Engineer: The target is the minor tail protein, with this sequence: MIDEIIQKLSDEIPRLKERVQGAVDFGKLVAGGQMPSSTFSAFVLPSGLSGRGVYSTTGAFTQEFEEAASIVLAIRSFDASGKQALDPMRELIMEVFRSLGGWAPSEDAPDVLRLLNGRLLSMQAGLLVYQLDFALTDQMRIAR

The starting minibinder is: MTIEEILEKYPSPDSQELIQAAKEFLEDRKKGISKKSQKKFKKVLEKALKRGNVSPSLIVDLFVLLANN

Folding the sequences together gives this model.
């Protein structure tokens, strides 16, 4: 799911280009203590699994689950407050939503990605950071 | 946000461990001698990312703090 999201966003959102990265590269950036080198950046992070409905039949255990990903969007701004990045961020959020919303990450996925929520994480020091959470419902069938 | 404000915002023990490692890295970097504390911070951060035991908002707050100091 994560790698498919990274590729999809990279392919479809020109202002992000090859600035869509995963958890390892995000960790390296944070550990280095440095600003992103690009005006626009996105980081795709796994954000958990949640158990859902359970179905037991003779010979099978089936459980639905929700797989979630967080898309951390960062825009560098020339003003110290970050306010000049608000309109570009709104546009970038909509581009991400148009790209991922209703899209199946694999042919085997029984569901499509849906937006769970979005929230502003930081607006200071010339950086605007926003988080979007997406999820899909999947299922696991275990022979018993 | 200051390091002190971040410490107050994220009281869990796993969050506190990560924040303390970031604080040591930041302090050492200001002195120009930070290779050891950066490696320690990286290890604690990678562990936290792998386990999922701290919120993404904490990681972003630390990112912004470190990038601007």
């Amino acid at each position: 799911m994560i790698d498919e999201i990274i590729q999809k966003l990279s392919d479809e959102i020109p202002r992000l280009k090859e600035r869509v990265q995963g958890a390892v590269d995000f960790g390296k950036l944070v550990a280095g203590g440095q600003m992103p080198s690009s005006t626009f950046s996105a980081f795709v992070l796994p954000s958990g699994l949640s158990g859902r409905g359970v179905y037991s039949t003779t010979g099978a255990f089936t459980q639905e689950f929700e797989e979630a990903a967080s898309i951390v969007l960062a825009i560098r701004s020339f003003d110290a407050s970050g306010k000049q990045a608000l309109d570009p961020m709104r546009e970038l959020i909509m581009e991400v939503f148009r790209s991922l919303g209703g899209w199946a990450p694999s042919e085997d996925a029984p569901d499509v990605l849906r937006l769970l929520n979005g929230r502003l994480l930081s607006m200071q020091a010339g950086l605007l950071v926003y988080q979007l959470d997406f999820a899909l419902t999947d299922q696991m069938r275990i022979a018993r | 946000m200051t390091i002190e404000e971040i410490l107050e915002k994220y009281p869990s023990p796993d969050s506190q461990e990560l924040i303390q490692a970031a604080k040591e890295f930041l302090e050492d970097r200001k002195k120009g001698i930070s290779k050891k504390s950066q490696k320690k911070f990286k290890k604690v951060l990678e562990k936290a990312l792998k386990r999922g035991n701290v919120s993404p908002s904490l990681i972003v707050d630390l990112f912004v703090l470190l990038a601007n100091n």

Analyst: All structures and outcomes here are computed predictions, not experimental measurements.

Engineer: Binder Leu49, in helix 3, only grazes target Ala23 and Gly27. In which direction does Leu49Gln push binding?

Analyst: Sharply downward, by prediction, so the starting design remains the incumbent. No reliable bound arrangement emerges. Such faint contacts don't explain the loss; perhaps leucine supports the binder's own fold.

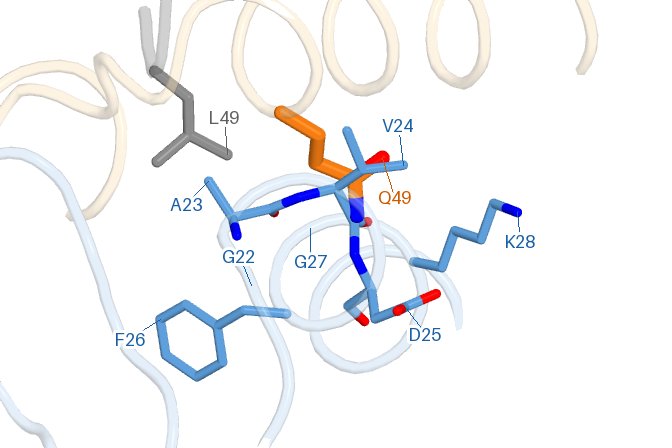
Leu49Gln overlaid on the incumbent's pose, with the old side chain gray, the new one orange, and target residues including Ala23 and Gly27 blue. Here and below, any dashes link polar atoms that lie close in one sampled model; the description keeps to bonds found in a majority of the models.

Engineer: Binder Lys42, also in helix 3, rests against target Ala31. Could Lys42Tyr with Leu49Tyr weaken the interaction?

Analyst: Yes, it is expected to weaken greatly, and the incumbent stays. The binder again has no dependable placement. Two bulky rings may crowd the target helix, though neither change can be blamed alone.

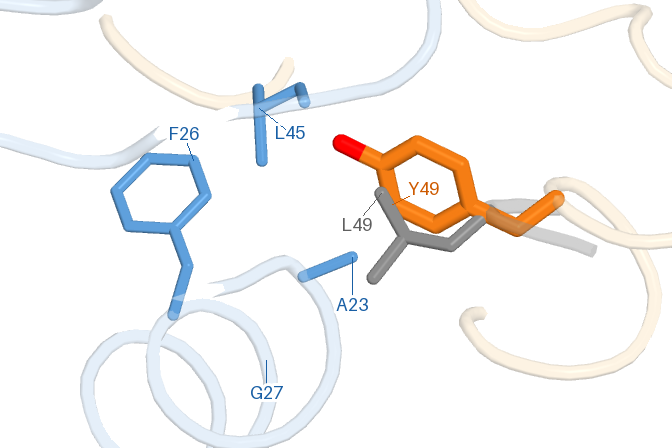
Leu49Tyr overlaid on the incumbent's pose, near target Ala23, Phe26 and Gly27.

Engineer: Binder Leu45 in helix 3 touches target Gly27, Val30 and Ala31, while binder Phe63 in helix 4 meets target Leu29, Val30, Pro36 and Leu127. With Leu45Ile and Phe63Pro, is binding tightened or loosened?

Analyst: Greatly loosened, the prediction suggests, so neither is kept. No convincing complex forms. Proline removes an aromatic ring and tends to break helices, making it the likelier cause, but isoleucine could contribute.

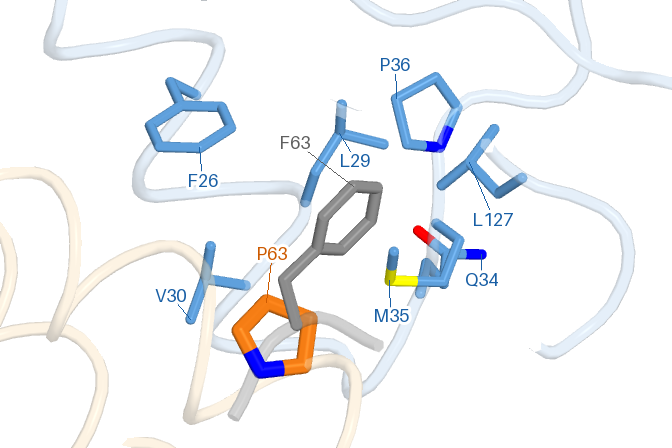
Phe63Pro beside target Leu29, Val30, Pro36 and Leu127.

Engineer: In binder helix 4, Ile59 lies against target Phe26 and Val30, and Asp61 just brushes target Leu121. Does the variant with Ile59Leu and Asp61Leu show enhanced affinity over the incumbent?

Analyst: Yes, predicted affinity is enhanced, and this becomes the incumbent. Leu59 keeps both partners and adds target Gly27, while Leu61 makes no lasting contact. The binder shifts, bringing its Phe63 to target Val129 and taking its Val60 off target Leu121. Leucine suits helices better than isoleucine or aspartate, so either change might help by steadying helix 4.

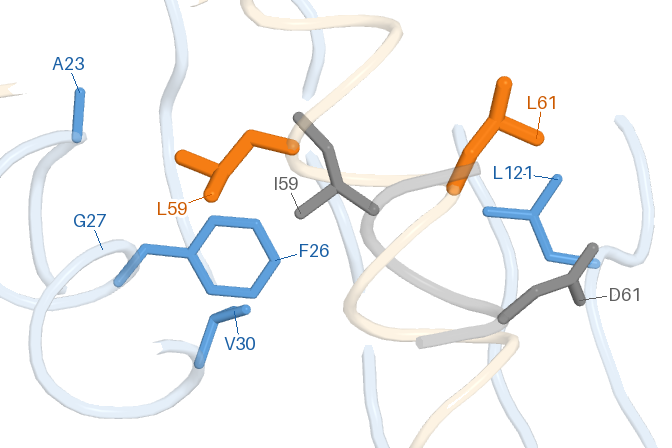
Ile59Leu and Asp61Leu with target Phe26, Gly27, Val30 and Leu121.

Engineer: Binder Pro56, early in helix 4, touches target Pro46. If Pro56Ala were adopted, would it be worth keeping?

Analyst: Yes, modelled binding improves, and it is carried forward. Ala56 sits against target strand residues Leu45 and Ser47. Binder Phe25 gains target Gly32 and binder Val60 gains target Val72, though some contacts with target Gly27 and Met35 lapse. Removing the rigid ring may let this end of the helix settle against the strand.

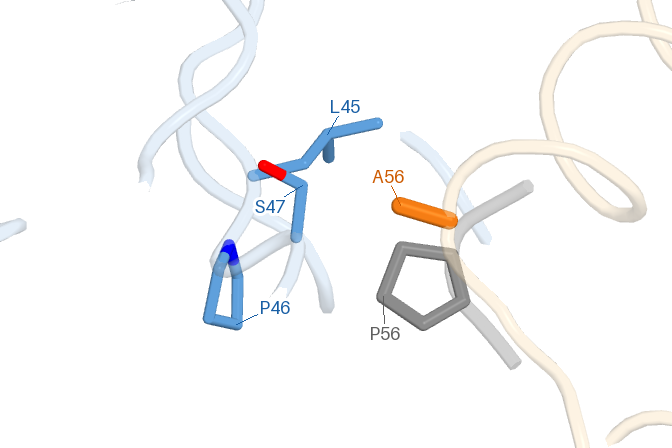
Pro56Ala beside target Leu45, Pro46 and Ser47.

Engineer: Binder Val44 in helix 3 has no consistent target contact, and Ala67 in helix 4 skims target Met35, Ala125 and Leu127. Is the binder improved by Val44Ile with Ala67Val?

Analyst: It appears so in the prediction, and both join the incumbent. Val67 nestles against target Met35 and Leu127, and binder Leu66 gains target Val30. Ile44 still lacks a steady partner on the target. Valine plausibly fills a hydrophobic gap, but isoleucine might help within the binder, and this trial doesn't separate them.

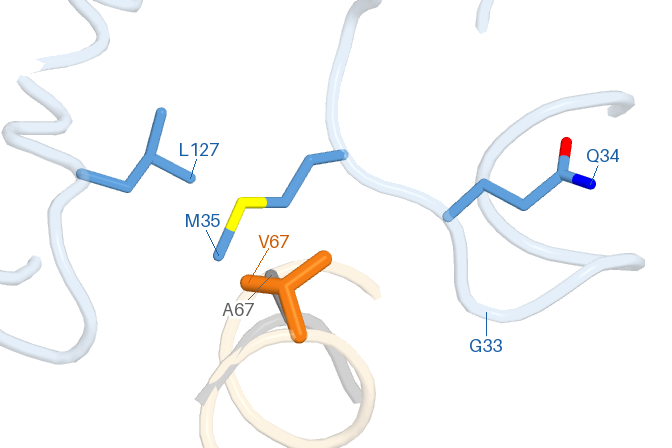
Ala67Val beside target Met35 and Leu127.

Engineer: Binder Leu59 now contacts target Phe26 and Val30. Which way does Leu59Ala push binding?

Analyst: Steeply downward, as computed, so leucine stays. Ala59 reaches only target Phe26. The binder repositions, its Phe25 and Arg29 losing hold of target Gly32 and Gly33. Leucine's bulk probably helps seat the whole binder on the target helix.

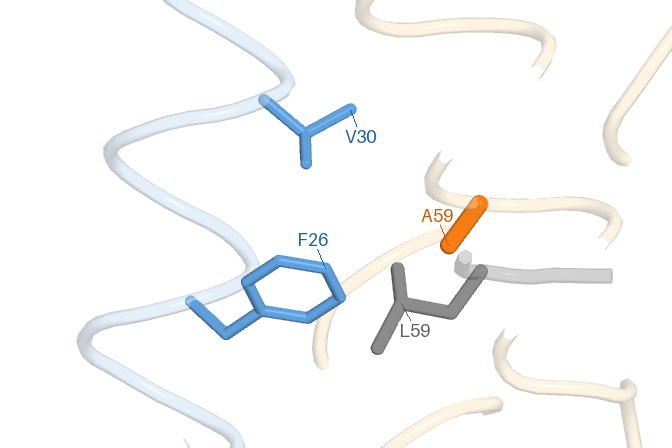
Leu59Ala with target Phe26 and Val30.

Engineer: Binder Phe41 in helix 3 covers target Val30 and Ala31, and Leu66 in helix 4 touches target Val30 and Gly33. Could Phe41Leu with Leu66Val weaken the interaction?

Analyst: Yes, it is predicted to weaken, and the incumbent stands. Leu41 keeps only target Ala31, and Val66 only target Gly33. Binder Leu59 also leaves target Val30. The smaller side chains seem to uncover that hydrophobic residue, though their separate effects are unknown.

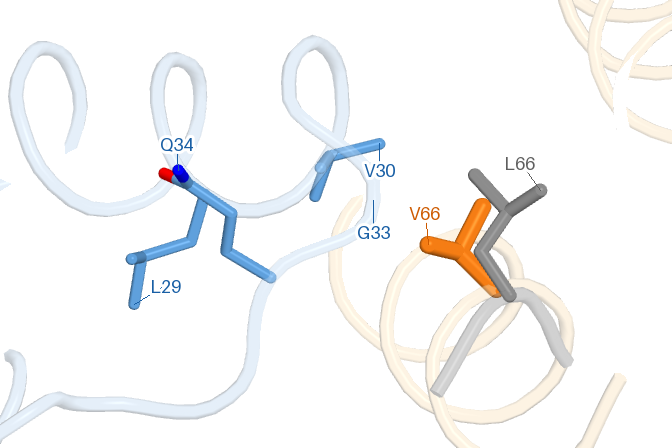
Leu66Val near target Val30 and Gly33.

Engineer: With Phe41Met alone, replacing that ring over target Val30 and Ala31, is binding tightened or loosened?

Analyst: Much loosened, by the look of the model, so phenylalanine stays. Met41 touches only target Ala31, and binder Gln38 loses its hydrogen bond to that residue's backbone. Like leucine, methionine is hydrophobic yet misses target Val30, suggesting that the ring's breadth matters.

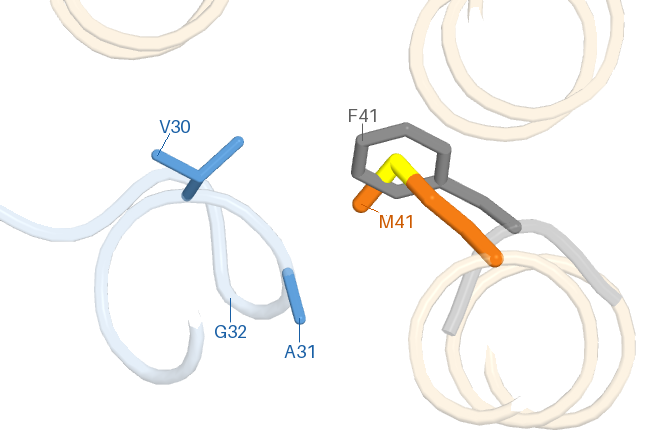
Phe41Met beside target Val30, Ala31 and Gly32.

Engineer: Binder Phe25, in helix 2, lies over target Gly32 and Gly33. Does Phe25Asp, paired with Phe41Leu beside target Val30 and Ala31, enhance affinity over the incumbent?

Analyst: No, predicted affinity is greatly diminished, and both are dropped. Asp25 finds no stable contact, Leu41 again keeps only target Ala31, and binder Arg29 loses its hydrogen bond to target Gly33. Glycines expose backbone that a flat ring can cover, which a short, charged aspartate probably cannot do. Both changes may contribute.

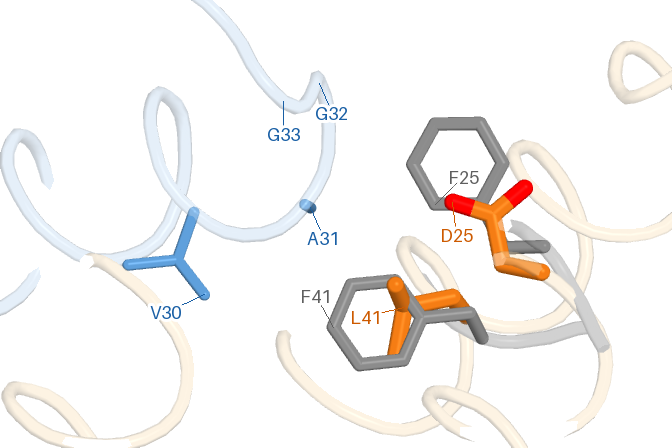
Phe25Asp and Phe41Leu with target Val30 through Gly33.

Engineer: Binder Phe63 now sits among target Phe26, Val30, Pro36 and Val129. Would Phe63Trp be worth keeping for binding purposes?

Analyst: Not especially; computed binding barely changes, so the incumbent keeps phenylalanine. Trp63 retains those partners, adds target Leu29 and Leu127, and hydrogen bonds to the backbone of target Gln34. However, binder Phe25, Leu66 and Val67 lose touch with target Gly33, Val30 and Leu127, respectively. The larger ring seems to fit, with its gains offset elsewhere.

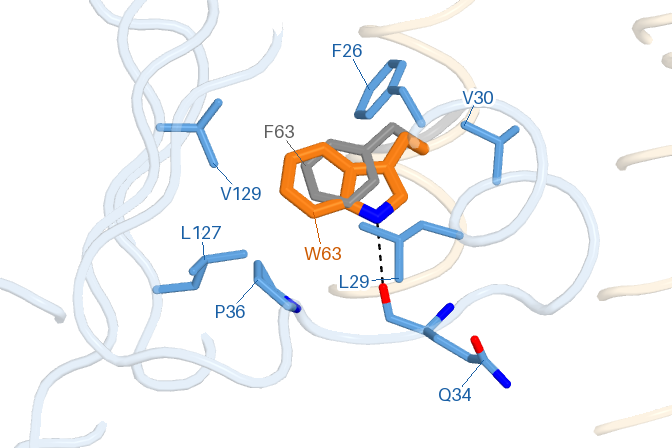
Phe63Trp among target Phe26, Val30, Gln34, Pro36 and Val129.

Engineer: Binder Arg29 in helix 2 hydrogen bonds to the backbone of target Gly33, and binder Val67 touches target Met35 and Leu127. Is the binder improved by Arg29Leu with Val67Asn?

Analyst: It appears not; predicted binding worsens greatly, and neither is retained. Leu29 has no steady contact, Asn67 keeps only target Leu127, and binder Phe25 leaves the target glycines. Leucine's side chain cannot donate a hydrogen bond, and polar asparagine probably suits its greasy surroundings poorly. Either could be responsible.

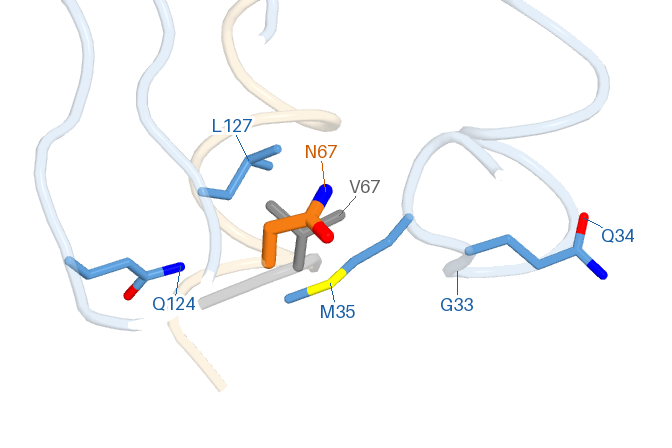
Val67Asn near target Met35 and Leu127.

Engineer: Phe25Tyr adds a hydroxyl to the binder's ring over target Gly32 and Gly33. In which direction does that push binding?

Analyst: Far downward in the prediction, leaving the incumbent in place. Tyr25 merely brushes target Gly33, and binder Gln38 loses its hydrogen bond to target Ala31, although new contacts appear elsewhere. The hydroxyl may lack room or a polar partner, displacing the ring.

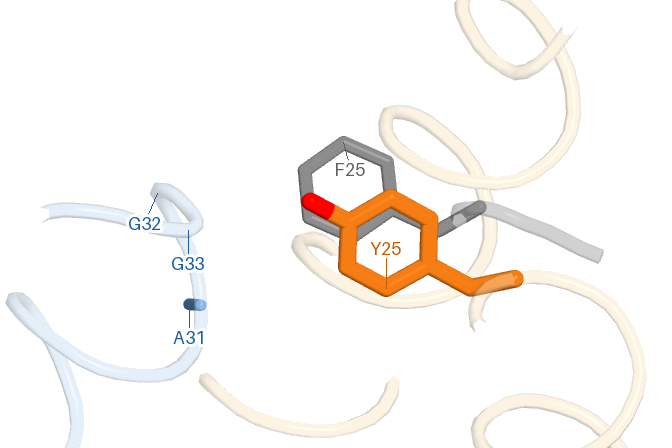
Phe25Tyr beside target Ala31, Gly32 and Gly33.

Engineer: Binder Val60 in helix 4 contacts target Phe26 and Leu121. Could Val60Leu, together with Phe25Asn over the target glycines, weaken the interaction?

Analyst: Yes, a large weakening is expected, so the pair is discarded. Leu60 adds target Val72 and Gln131, but Asn25 holds no contact and binder Arg29 loses its hydrogen bond. Given the other trials at position 25, losing phenylalanine is the likelier cause. The effect of Val60Leu alone remains unknown.

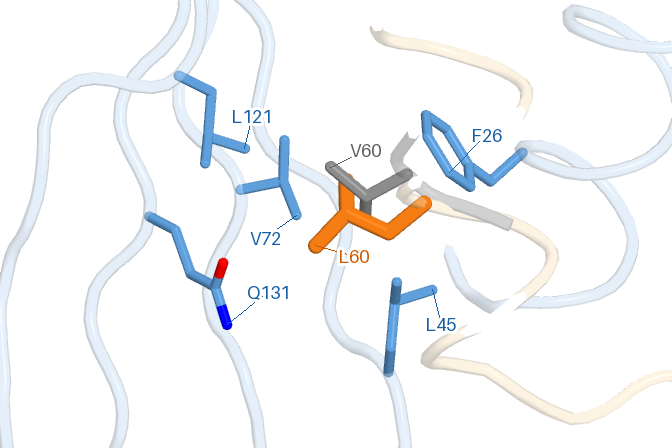
Val60Leu among target Phe26, Val72, Leu121 and Gln131.

Engineer: Binder Arg29 bonds to target Gly33, and binder Leu45 spans target Gly27, Val30 and Ala31. With Arg29Lys and Leu45Ser, is binding tightened or loosened?

Analyst: Severely loosened, as modelled, and the incumbent holds. Lys29 only grazes target Gly33, while Ser45 keeps just target Ala31. Positive charge alone seems insufficient to preserve arginine's hydrogen bond, and small, polar serine offers little hydrophobic surface. Their shares of the loss are unresolved.

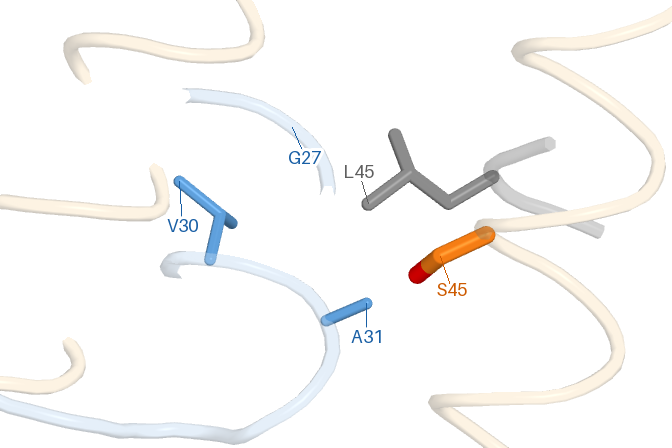
Leu45Ser with target Gly27, Val30 and Ala31.

Engineer: In binder helix 4, Leu62 lightly touches target Val30, and Phe63 meets target Phe26, Val30, Pro36 and Val129. Does Leu62His with Phe63Leu give enhanced affinity?

Analyst: No, computed affinity is much diminished, and neither is adopted. There is no trustworthy pose from which to read contacts. Leucine may underfill the ring's site, or polar histidine may disturb nearby packing.

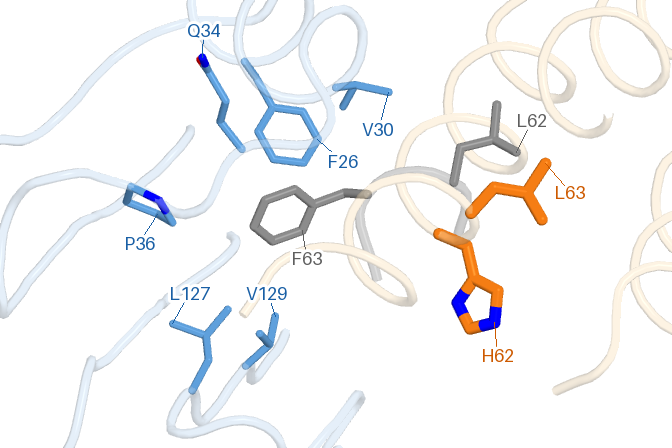
Leu62His and Phe63Leu overlaid on the incumbent's pose, near target Phe26, Val30, Pro36 and Val129.

Engineer: Which design is best overall?

Analyst: The incumbent carrying Val44Ile, Pro56Ala, Ile59Leu, Asp61Leu and Ala67Val, which is predicted to bind far better than the start. Its sequence is: MTIEEILEKYPSPDSQELIQAAKEFLEDRKKGISKKSQKKFKKILEKALKRGNVSASLLVLLFVLLVNN

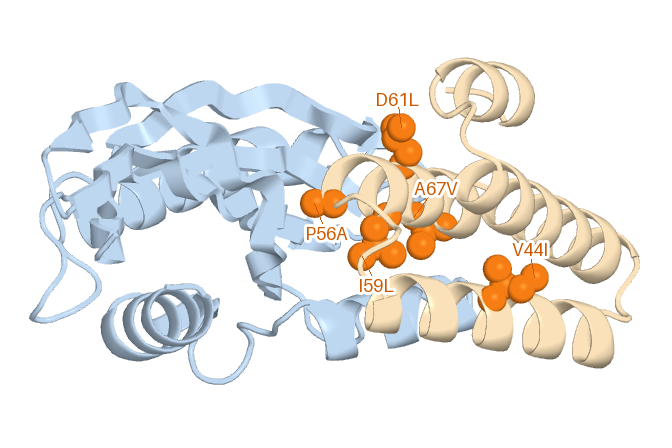
The final complex, with the target pale blue, the binder pale orange, and side chains that differ from the start as orange spheres.

Engineer: What does this target want from a binder?

Analyst: The predictions favor hydrophobic cover for the target helix from Phe26 to Ala31, especially Val30, supplied by binder Phe41, Leu45, Leu59, Phe63 and Leu66. Binder position 63 accepts either phenylalanine or tryptophan. Where the target helix turns into a loop, they favor binder Phe25 against the glycines, with binder Arg29 and Gln38 hydrogen bonding to the backbone.

Along binder helix 4, they favor a small alanine at 56 against the target strand. Valine at 67, against target Met35 and Leu127, also looks suitable, though its benefit is not isolated.

They argue against shrinking binder Leu59, replacing the phenylalanines at 25 or 41, or putting glutamine at 49. Paired changes also caution against proline at 63, losing arginine at 29, and polar side chains at 45, 62 or 67. Extra local contacts bring no predicted gain in the trials where the hold on target Gly32 and Gly33 slips.